The target is an ABM domain-containing protein from Phaeobacter, with this sequence: MTHTPEKEAVIVTVKAVPSLFDELAAATQAMMPETREFPGCIEAHLLLAPEREEMVIFQIWESSEAQSAYLTWRAERGDFERLGELIHDEQIFRTYTLG

The starting binder is a nanobody (VHH) of 122 residues: QVQLVESGGGLVQPGGSLRLSCAASGFSVGSSLMTWVRQAPGKGPEWIADIIGVLIIPRDDSTKGRFTISRDNAKNTLYLQMTSLKPEDTALYYCTALGTVPGNPIRTREYRGPGTQVTVSS

Here is the predicted structure of the unmutated complex.
């Protein structure tokens, strides 16, 4: 294995379809306990800016492998497809190593 | 039986464009984490971008804005649209798919295609 055991931070910026922000935020909030309990999740936070119909998902993972397994698990359940109906534009997904 | 087969590579001049395809069988591209990766001779792999559901995750700043990942669920095919090609884009391009073991979400398995060669040369 050539992956270093480096923690990985994830920031996802999401814009809601106009008038659907509350629904998007509620759906995302309902997913947060499962995210926090998924193996390798250190932290998961939802940041809200309703005035511009925007939210930010901030997560810290023990490794990129843990984060990839989490994303795969969500996708196989259809969770991203369901949320996509509430999202106006492309999500902005960025990953970082912790300093 | 899971299979990934890339196509669309070839020789192209600098500034040119190319679209790569990754035909998948044995699983649905729409429900898997799919990735385009490239590897030049003597170098390590470079991850270009992931796609999962509606989410696109760019991994490589040097191709951002020039390369676009997409998929067609009806054809079960992943694409990489490349524009403004440069000699440093010369590499073997391959796709990967990641899936979980049924009933155990922390166990994953990765599938990789044989790749398609892209050569950018004047």
């Amino acid at each position: 294995m050539t992956h270093t055991p480096e923690k990985e931070a994830v920031i996802v910026t999401v814009k809601a379809v106009p008038s659907l922000f509350d629904e998007l935020a509620a759906a995302t909030q309902a997913m947060m306990p499962e995210t926090r309990e998924f193996p390798g999740c250190i932290e998961a936070h939802l940041l809200l800016a309703p005035e511009r119909e925007e939210m930010v998902i901030f997560q810290i993972w023990e490794s990129s492998e843990a984060q990839s397994a989490y994303l795969t698990w969500r996708a196989e359940r259809g969770d991203f497809e369901r949320l996509g109906e509430l999202i106006h534009d492309e999500q902005i997904f960025r990953t970082y190593t912790l300093g | 039986q899971v299979q990934l087969v890339e196509s669309g590579g070839g020789l192209v001049q600098p500034g040119g464009s190319l679209r790569l395809s990754c035909a998948a069988s044995g699983f649905s591209v729409g429900s898997s984490l799919m990735t385009w990766v490239r590897q030049a001779p003597g170098k390590g792999p470079e991850w270009i971008a992931d796609i999962i559901g509606v989410l696109i995750i760019p991994r490589d700043d040097s191709t951002k804005g020039r390369f676009t990942i997409s998929r067609d669920n009806a054809k079960n095919t992943l694409y990489l649209q490349m524009t403004s090609l440069k000699p440093e884009d010369t590499a073997l391009y391959y796709c990967t798919a990641l899936g979980t073991v049924p009933g155990n979400p922390i166990r994953t398995r990765e599938y990789r295609g044989p790749g398609t060669q892209v050569t950018v040369s004047s």

The site on the target includes a helical stretch from Ser68 to Gly84, where hydrophobic Leu71, Trp73 and Phe80 mix with polar Thr72 and acidic Glu76 and Glu81. Strands contribute Val12, Val14, Gln91, Phe93 and Thr95, and loops add Phe38, Pro39, Gly78 and Ile87. Numbering runs sequentially along each chain and follows no antibody scheme. All structures and binding outcomes here are computational estimates, and none has been measured.

The first mutant changes valine 54 to serine in CDR2, the second of the nanobody's three binding loops. The starting design cannot be placed reliably on the target, so the valine's contacts are unknown. The mutation is predicted to weaken binding. The mutant has no reliable placement either, leaving the loss unexplained, and Val54 stays.

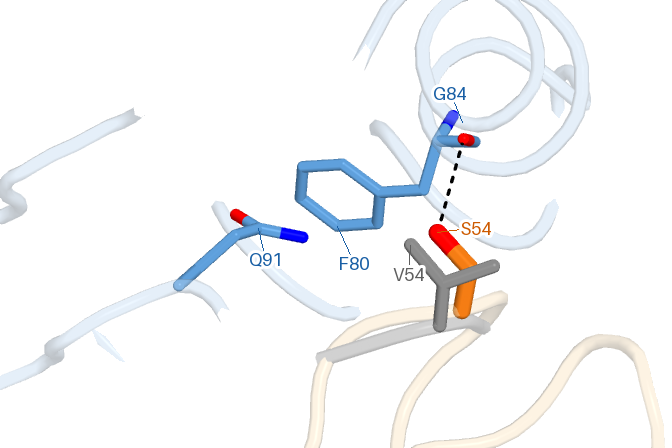
Valine 54 to serine, with the old side chain in gray, the new one in orange, and target residues Phe80, Gly84 and Gln91 in blue. In every panel, a dashed line is a polar contact in that particular model; the text follows the consensus of the predictions, so the two can differ.

Arginine 59 to lysine, also in CDR2, exchanges one positive side chain for another, again with no known contacts to go on. The computed binding call is a loss. The complex remains uncertain, though the result suggests that charge alone does not replace this arginine, which is retained.

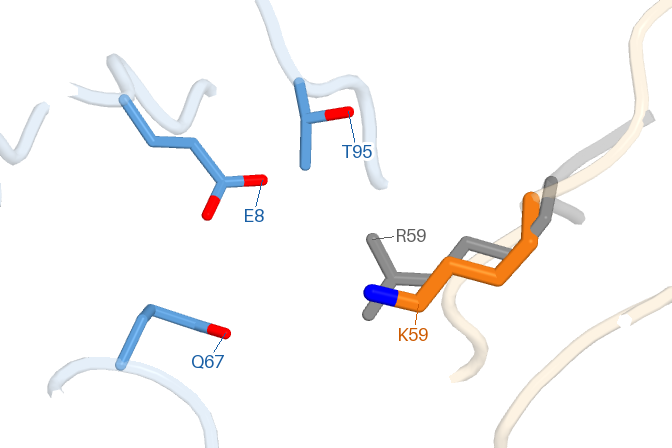
Arginine 59 to lysine, shown with target residues Glu8, Gln67 and Thr95.

Glycine 99 to lysine adds a long, positive side chain to CDR3 where there was none to touch the target. The predicted verdict is strongly beneficial. The nanobody now takes a well-defined position, with its Lys99 forming a salt bridge to the target's Glu76. Complementary charge probably helps anchor the loop against the helix, and replacing glycine may also limit its flexibility. This becomes the best design so far.

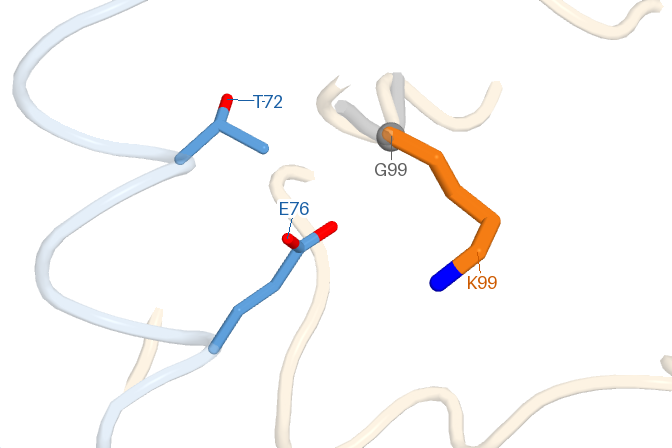
Glycine 99 to lysine, shown with target residues Thr72 and Glu76.

Isoleucine 52 to methionine alters a CDR2 residue that rests against the target's Leu71, Ala75 and Phe80. The mutation weakens predicted binding. Methionine keeps Leu71 and Phe80 but loses Ala75, and the nanobody shifts. Its Leu33, Leu55 and Pro105 part from the target's Ser68, Phe93 and Pro39, respectively, while its Ile106 and Thr108 meet the target's Pro39 and Thr72. The longer side chain may fit only by displacing its neighbors, and it is not kept.

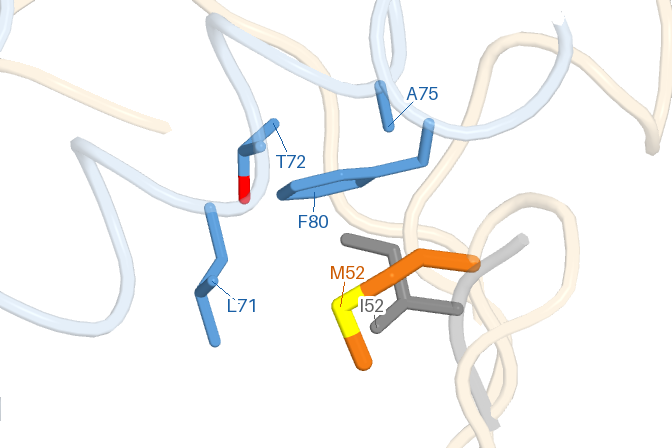
Isoleucine 52 to methionine, shown with target residues Leu71, Thr72, Ala75 and Phe80.

Lysine 99 to asparagine puts a shorter, neutral amide in place of the CDR3 residue paired with the target's Glu76. The computed call is a large loss. The nanobody once more has no dependable position on the target. Merely having a polar side chain here seems insufficient, which points to lysine's reach, its charge or both. Lys99 stays.

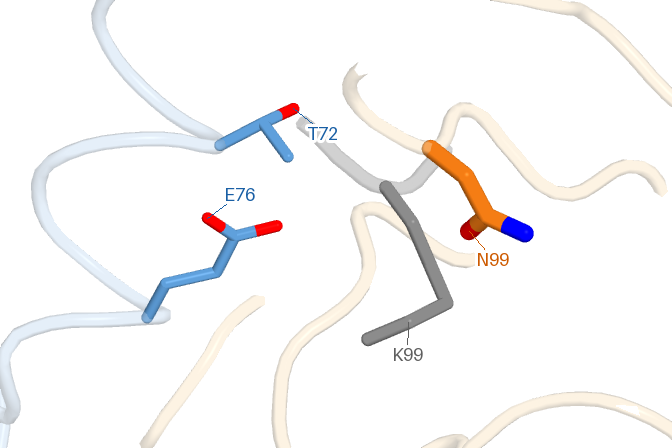
Lysine 99 to asparagine, shown with target residues Thr72 and Glu76.

Isoleucine 106 to leucine moves the branch point of a CDR3 side chain that only grazes the target's Phe38 and Trp73. The modelled verdict is detrimental. Leucine settles against the target's Pro39, while the binder's Pro105 moves from Pro39 to Phe38. This exchange of partners does not clearly explain the loss, and Ile106 is retained.

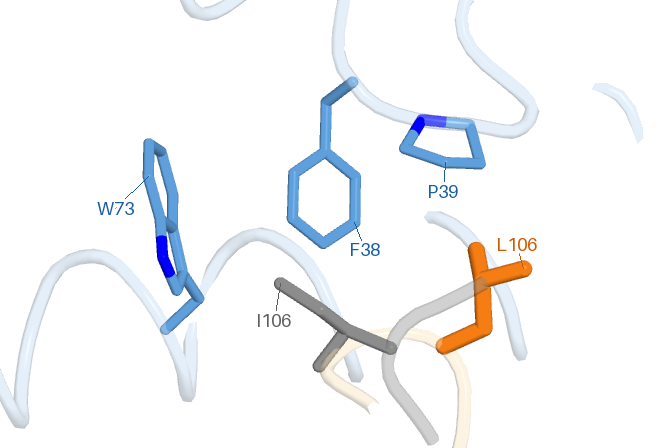
Isoleucine 106 to leucine, shown with target residues Phe38, Pro39 and Trp73.

Leucine 55 to glutamine brings a polar group to a CDR2 position lying against the target's strand residues Gln91 and Phe93. Predicted binding is essentially unchanged. Glutamine keeps both contacts, so they apparently do not require a strictly hydrophobic partner. The best design so far keeps Leu55.

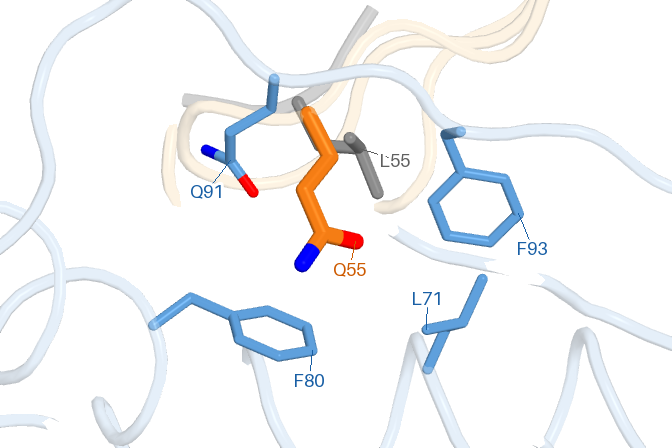
Leucine 55 to glutamine, shown with target residues Leu71, Phe80, Gln91 and Phe93.

Serine 31 to threonine adds a methyl group to a CDR1 residue in faint contact with the target's Thr72, Ala75 and Glu76. The computed call is no real change. Threonine skims the same residues, probably because it is too short to engage them further, and it is not carried forward.

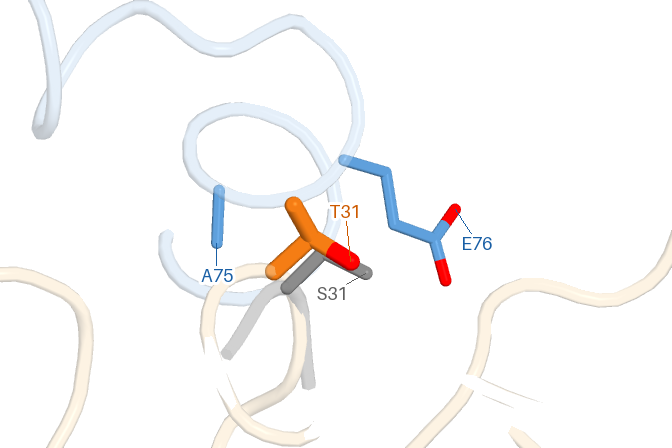
Serine 31 to threonine, shown with target residues Ala75 and Glu76.

Isoleucine 52 to valine trims a carbon from the CDR2 side chain that meets the target's Leu71, Ala75 and Phe80. The predicted verdict is beneficial. Valine holds Leu71 and Phe80 and gives up Ala75. Methionine did the same with the opposite outcome, so losing Ala75 cannot by itself explain either result. A compact, branched side chain may simply sit more comfortably against the helix. Val52 joins Lys99 in the best design so far.

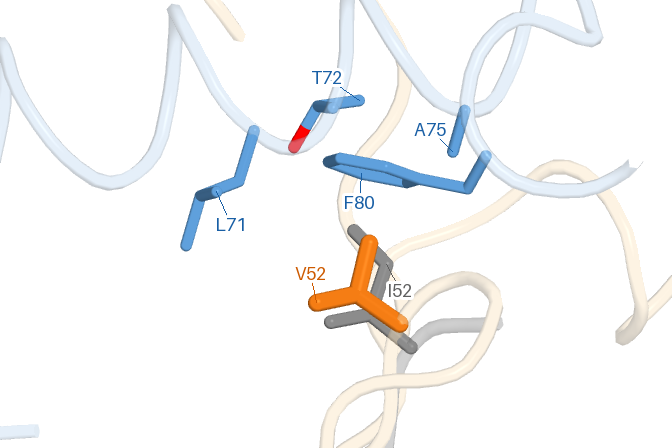
Isoleucine 52 to valine, shown with target residues Leu71, Thr72, Ala75 and Phe80.

Serine 31 to arginine places a long, positive side chain where CDR1 only brushes the target's Thr72, Ala75 and Glu76. The mutation strengthens predicted binding. Arginine lies along the target's Ala75, Glu76 and Gly78 and forms a salt bridge with Glu81, while its backbone hydrogen-bonds to that of Glu76. Reaching this acidic patch is a plausible source of the gain, and Arg31 is carried forward.

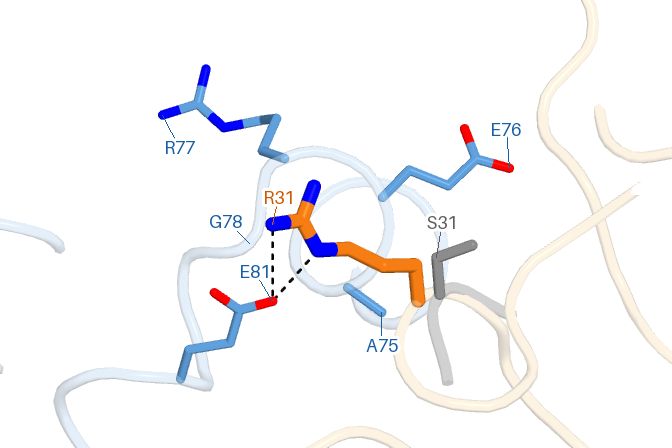
Serine 31 to arginine, shown with target residues Ala75, Glu76, Arg77, Gly78 and Glu81.

Lysine 99 to arginine changes the shape of the CDR3 charge that pairs with the target's Glu76. The modelled call is no appreciable change. Arginine makes only glancing contact with the target's Thr72 and Glu76, without the salt bridge. Meanwhile the binder's Pro105 trades the target's Pro39 for Phe38 and Trp73, and the binder's Ile106 picks up Pro39. These contacts may compensate, or a long, positive side chain near Glu76 may be enough. Lys99 remains.

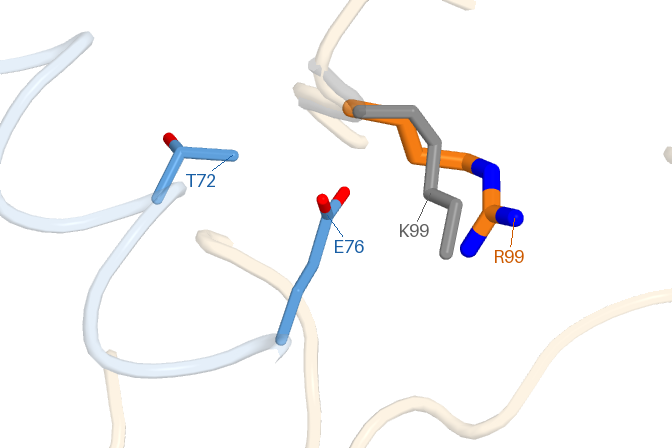
Lysine 99 to arginine, shown with target residues Thr72 and Glu76.

Isoleucine 106 to glutamate introduces a negative charge where CDR3 lightly touches the target's Phe38 and Trp73. The computed verdict is inconsequential. Glutamate rests on the target's Pro39, and the binder's Pro105 leaves Pro39 for Phe38 and Trp73. Leucine caused a similar rearrangement in an earlier design and fared worse, so these contacts are a poor guide to the outcome. Ile106 stays.

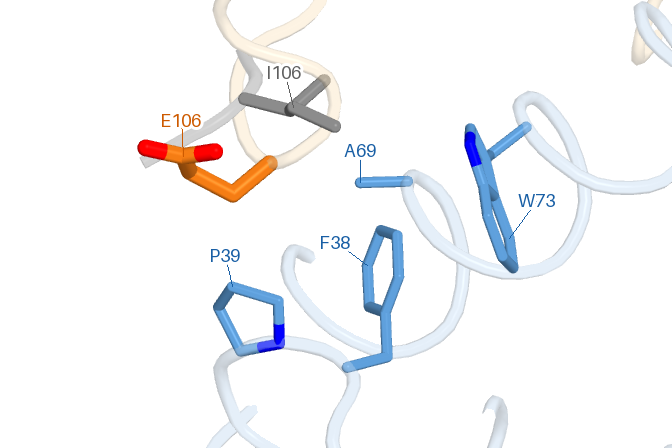
Isoleucine 106 to glutamate, shown with target residues Phe38, Pro39, Ala69 and Trp73.

Leucine 33 to serine puts a small, polar residue where CDR1 presses against the target's Ser68 and Leu71. The mutation is expected to weaken binding. Serine exchanges those contacts for a hydrogen bond to the target's Thr72, and the binder's Ile106 replaces its Pro105 against the target's Pro39. A hydrogen bond must compete with water, and this one probably does not repay the lost hydrophobic packing. Leu33 is kept.

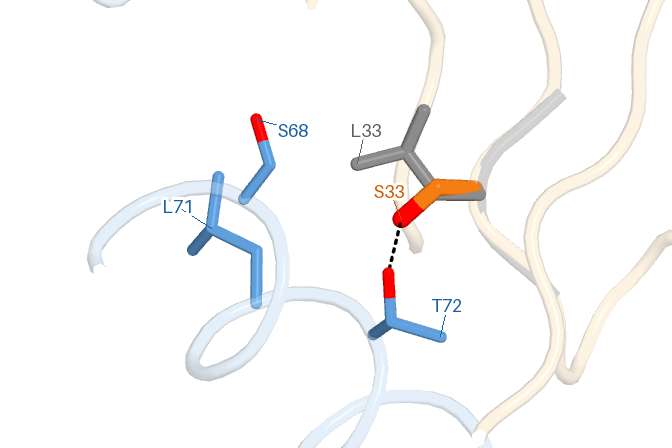
Leucine 33 to serine, shown with target residues Ser68, Leu71 and Thr72.

Leucine 55 to phenylalanine installs an aromatic ring where CDR2 meets the target's Gln91 and Phe93. The predicted call is a gain. The ring keeps both partners and also reaches the target's Val12, Phe80 and Ile87. Elsewhere, the binder's Arg31 lies closer against the target's Glu81, and the binder's Val54 loses its packing with Gln91. Phenylalanine appears to fill a hydrophobic hollow between helix and strands that neither leucine nor glutamine spans. Phe55 enters the best design so far.

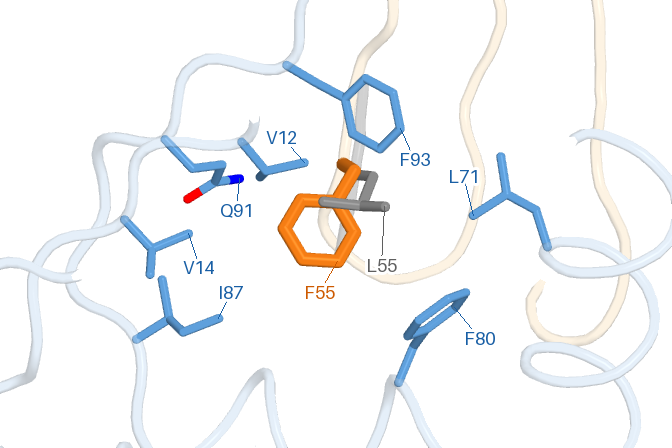
Leucine 55 to phenylalanine, shown with target residues Val12, Val14, Leu71, Phe80, Ile87, Gln91 and Phe93.

Valine 54 to threonine swaps a methyl for a hydroxyl in a CDR2 residue that sits against the target's Gly84 and makes a backbone hydrogen bond to Gln91. This leaves predicted binding about the same. Both interactions survive, while the binder's Ile106 gains packing with the target's Trp73 and its Arg31 loses packing with the target's Glu81. Threonine shares valine's branched shape, which may be why it is tolerated where serine was not, although serine was tried in the starting design. Val54 stays.

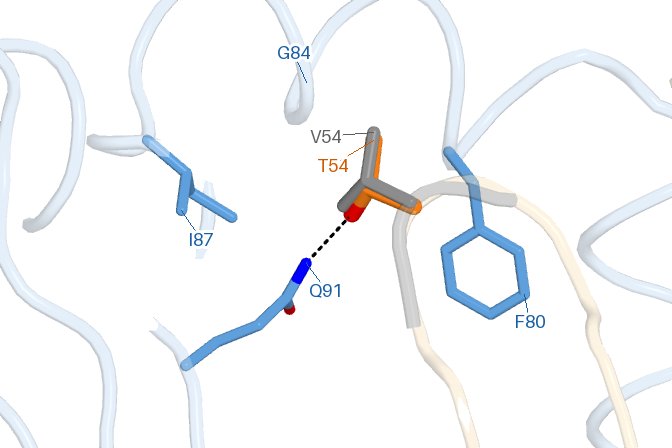
Valine 54 to threonine, shown with target residues Phe80, Gly84, Ile87 and Gln91.

Arginine 31 to serine restores the original CDR1 residue. At this stage the arginine has a backbone hydrogen bond with the target's Glu76, plus packing and a salt bridge with Glu81. The modelled verdict is inconsequential. Serine only skims the target's Ala75 and Glu76, and the binder's Phe55 loses contact with the target's Ile87. Arginine's earlier advantage thus seems to depend on context, perhaps mattering less once Phe55 is present. With nothing gained by reverting, Arg31 remains.

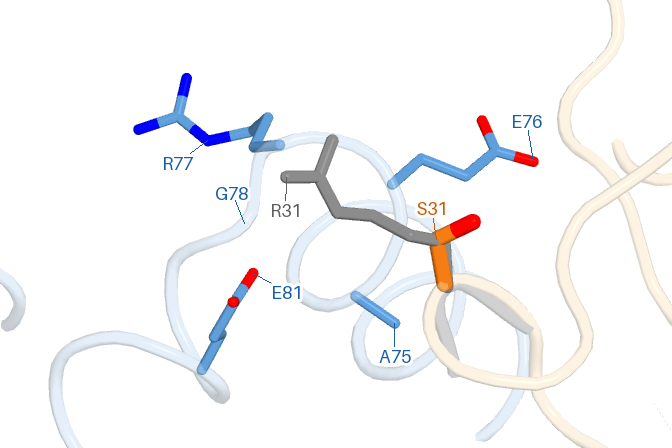
Arginine 31 to serine, shown with target residues Ala75, Glu76, Arg77, Gly78 and Glu81.

Arginine 31 to leucine substitutes a hydrophobic side chain for the same partner of the target's Glu76 and Glu81. The computed call is no meaningful change. Leucine makes only marginal contact with the target's Ala75, Glu76 and Glu81, further suggesting that this design can do without the salt bridge. Arg31 is retained.

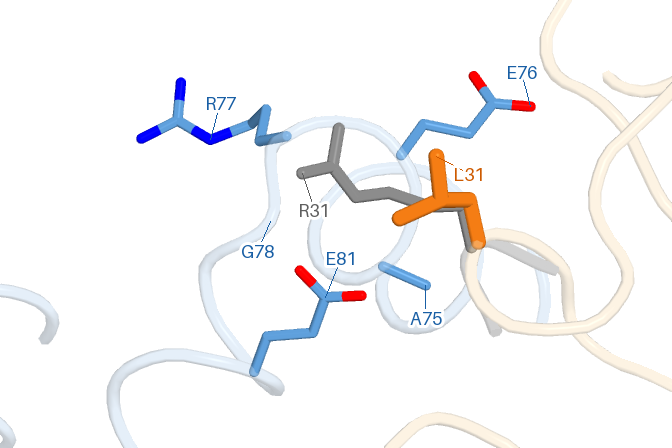
Arginine 31 to leucine, shown with target residues Ala75, Glu76, Arg77, Gly78 and Glu81.

Phenylalanine 55 to isoleucine puts a branched aliphatic side chain in place of the CDR2 ring touching the target's Val12, Phe80, Ile87, Gln91 and Phe93. The predicted verdict is detrimental. Isoleucine reaches only Phe80 and Phe93, and the binder's Arg31 loses its packing with the target's Glu81. Hydrophobicity alone apparently cannot replace the ring's size and shape, so Phe55 stays.

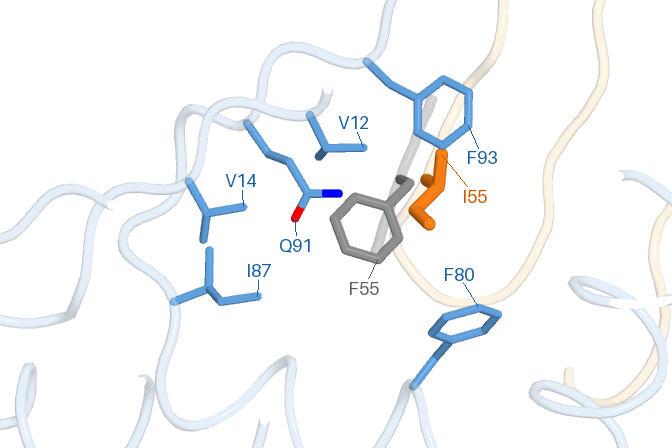
Phenylalanine 55 to isoleucine, shown with target residues Val12, Val14, Phe80, Ile87, Gln91 and Phe93.

The best design overall combines serine 31 to arginine, isoleucine 52 to valine, leucine 55 to phenylalanine and glycine 99 to lysine. It has a confidently modelled interface and is predicted to bind far better than the start.

Its sequence is: QVQLVESGGGLVQPGGSLRLSCAASGFSVGRSLMTWVRQAPGKGPEWIADIVGVFIIPRDDSTKGRFTISRDNAKNTLYLQMTSLKPEDTALYYCTALKTVPGNPIRTREYRGPGTQVTVSS

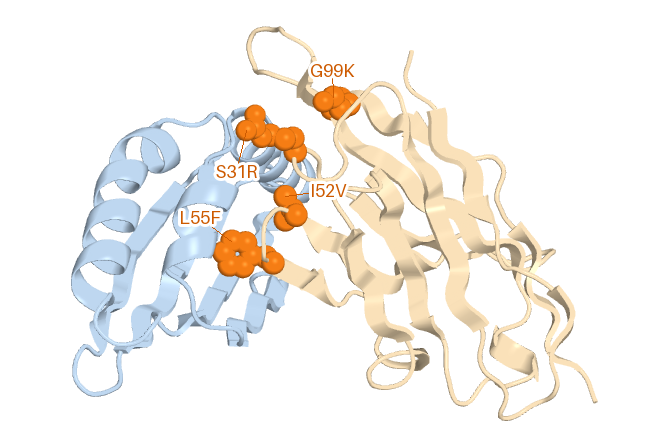
The whole final complex, with the target in pale blue, the binder in pale orange, and the side chains that differ from the start as orange spheres.

Against this target, the predictions favor above all a long, positive side chain at binder position 99, facing the target's Glu76. Lysine and arginine serve about equally, while glycine and asparagine fare far worse. The binder's neighboring Leu98 and Thr100, neither of them varied, contact the same helix, with Thr100 also hydrogen-bonding to Glu76.

The predictions also favor hydrophobic side chains sized to their surroundings. On the binder, that means phenylalanine at 55 for the hollow around the target's Phe80 and Phe93, compact valine at 52 against Leu71 and Phe80, and leucine at 33 against Ser68 and Leu71. Binder position 54 accepts valine or threonine, and 106 accepts isoleucine or glutamate. Arginine at 31 can reach the target's Glu81, but serine and leucine do about as well once Phe55 is in place.

The binder changes to avoid, by these predictions, are shortening and neutralizing 99, lengthening 52 to methionine, replacing the ring at 55 with a smaller aliphatic group, and trading the packing at 33 for a serine hydrogen bond. Serine at 54, lysine at 59 and leucine at 106 are also disfavored in the designs where they were tried, for less certain reasons.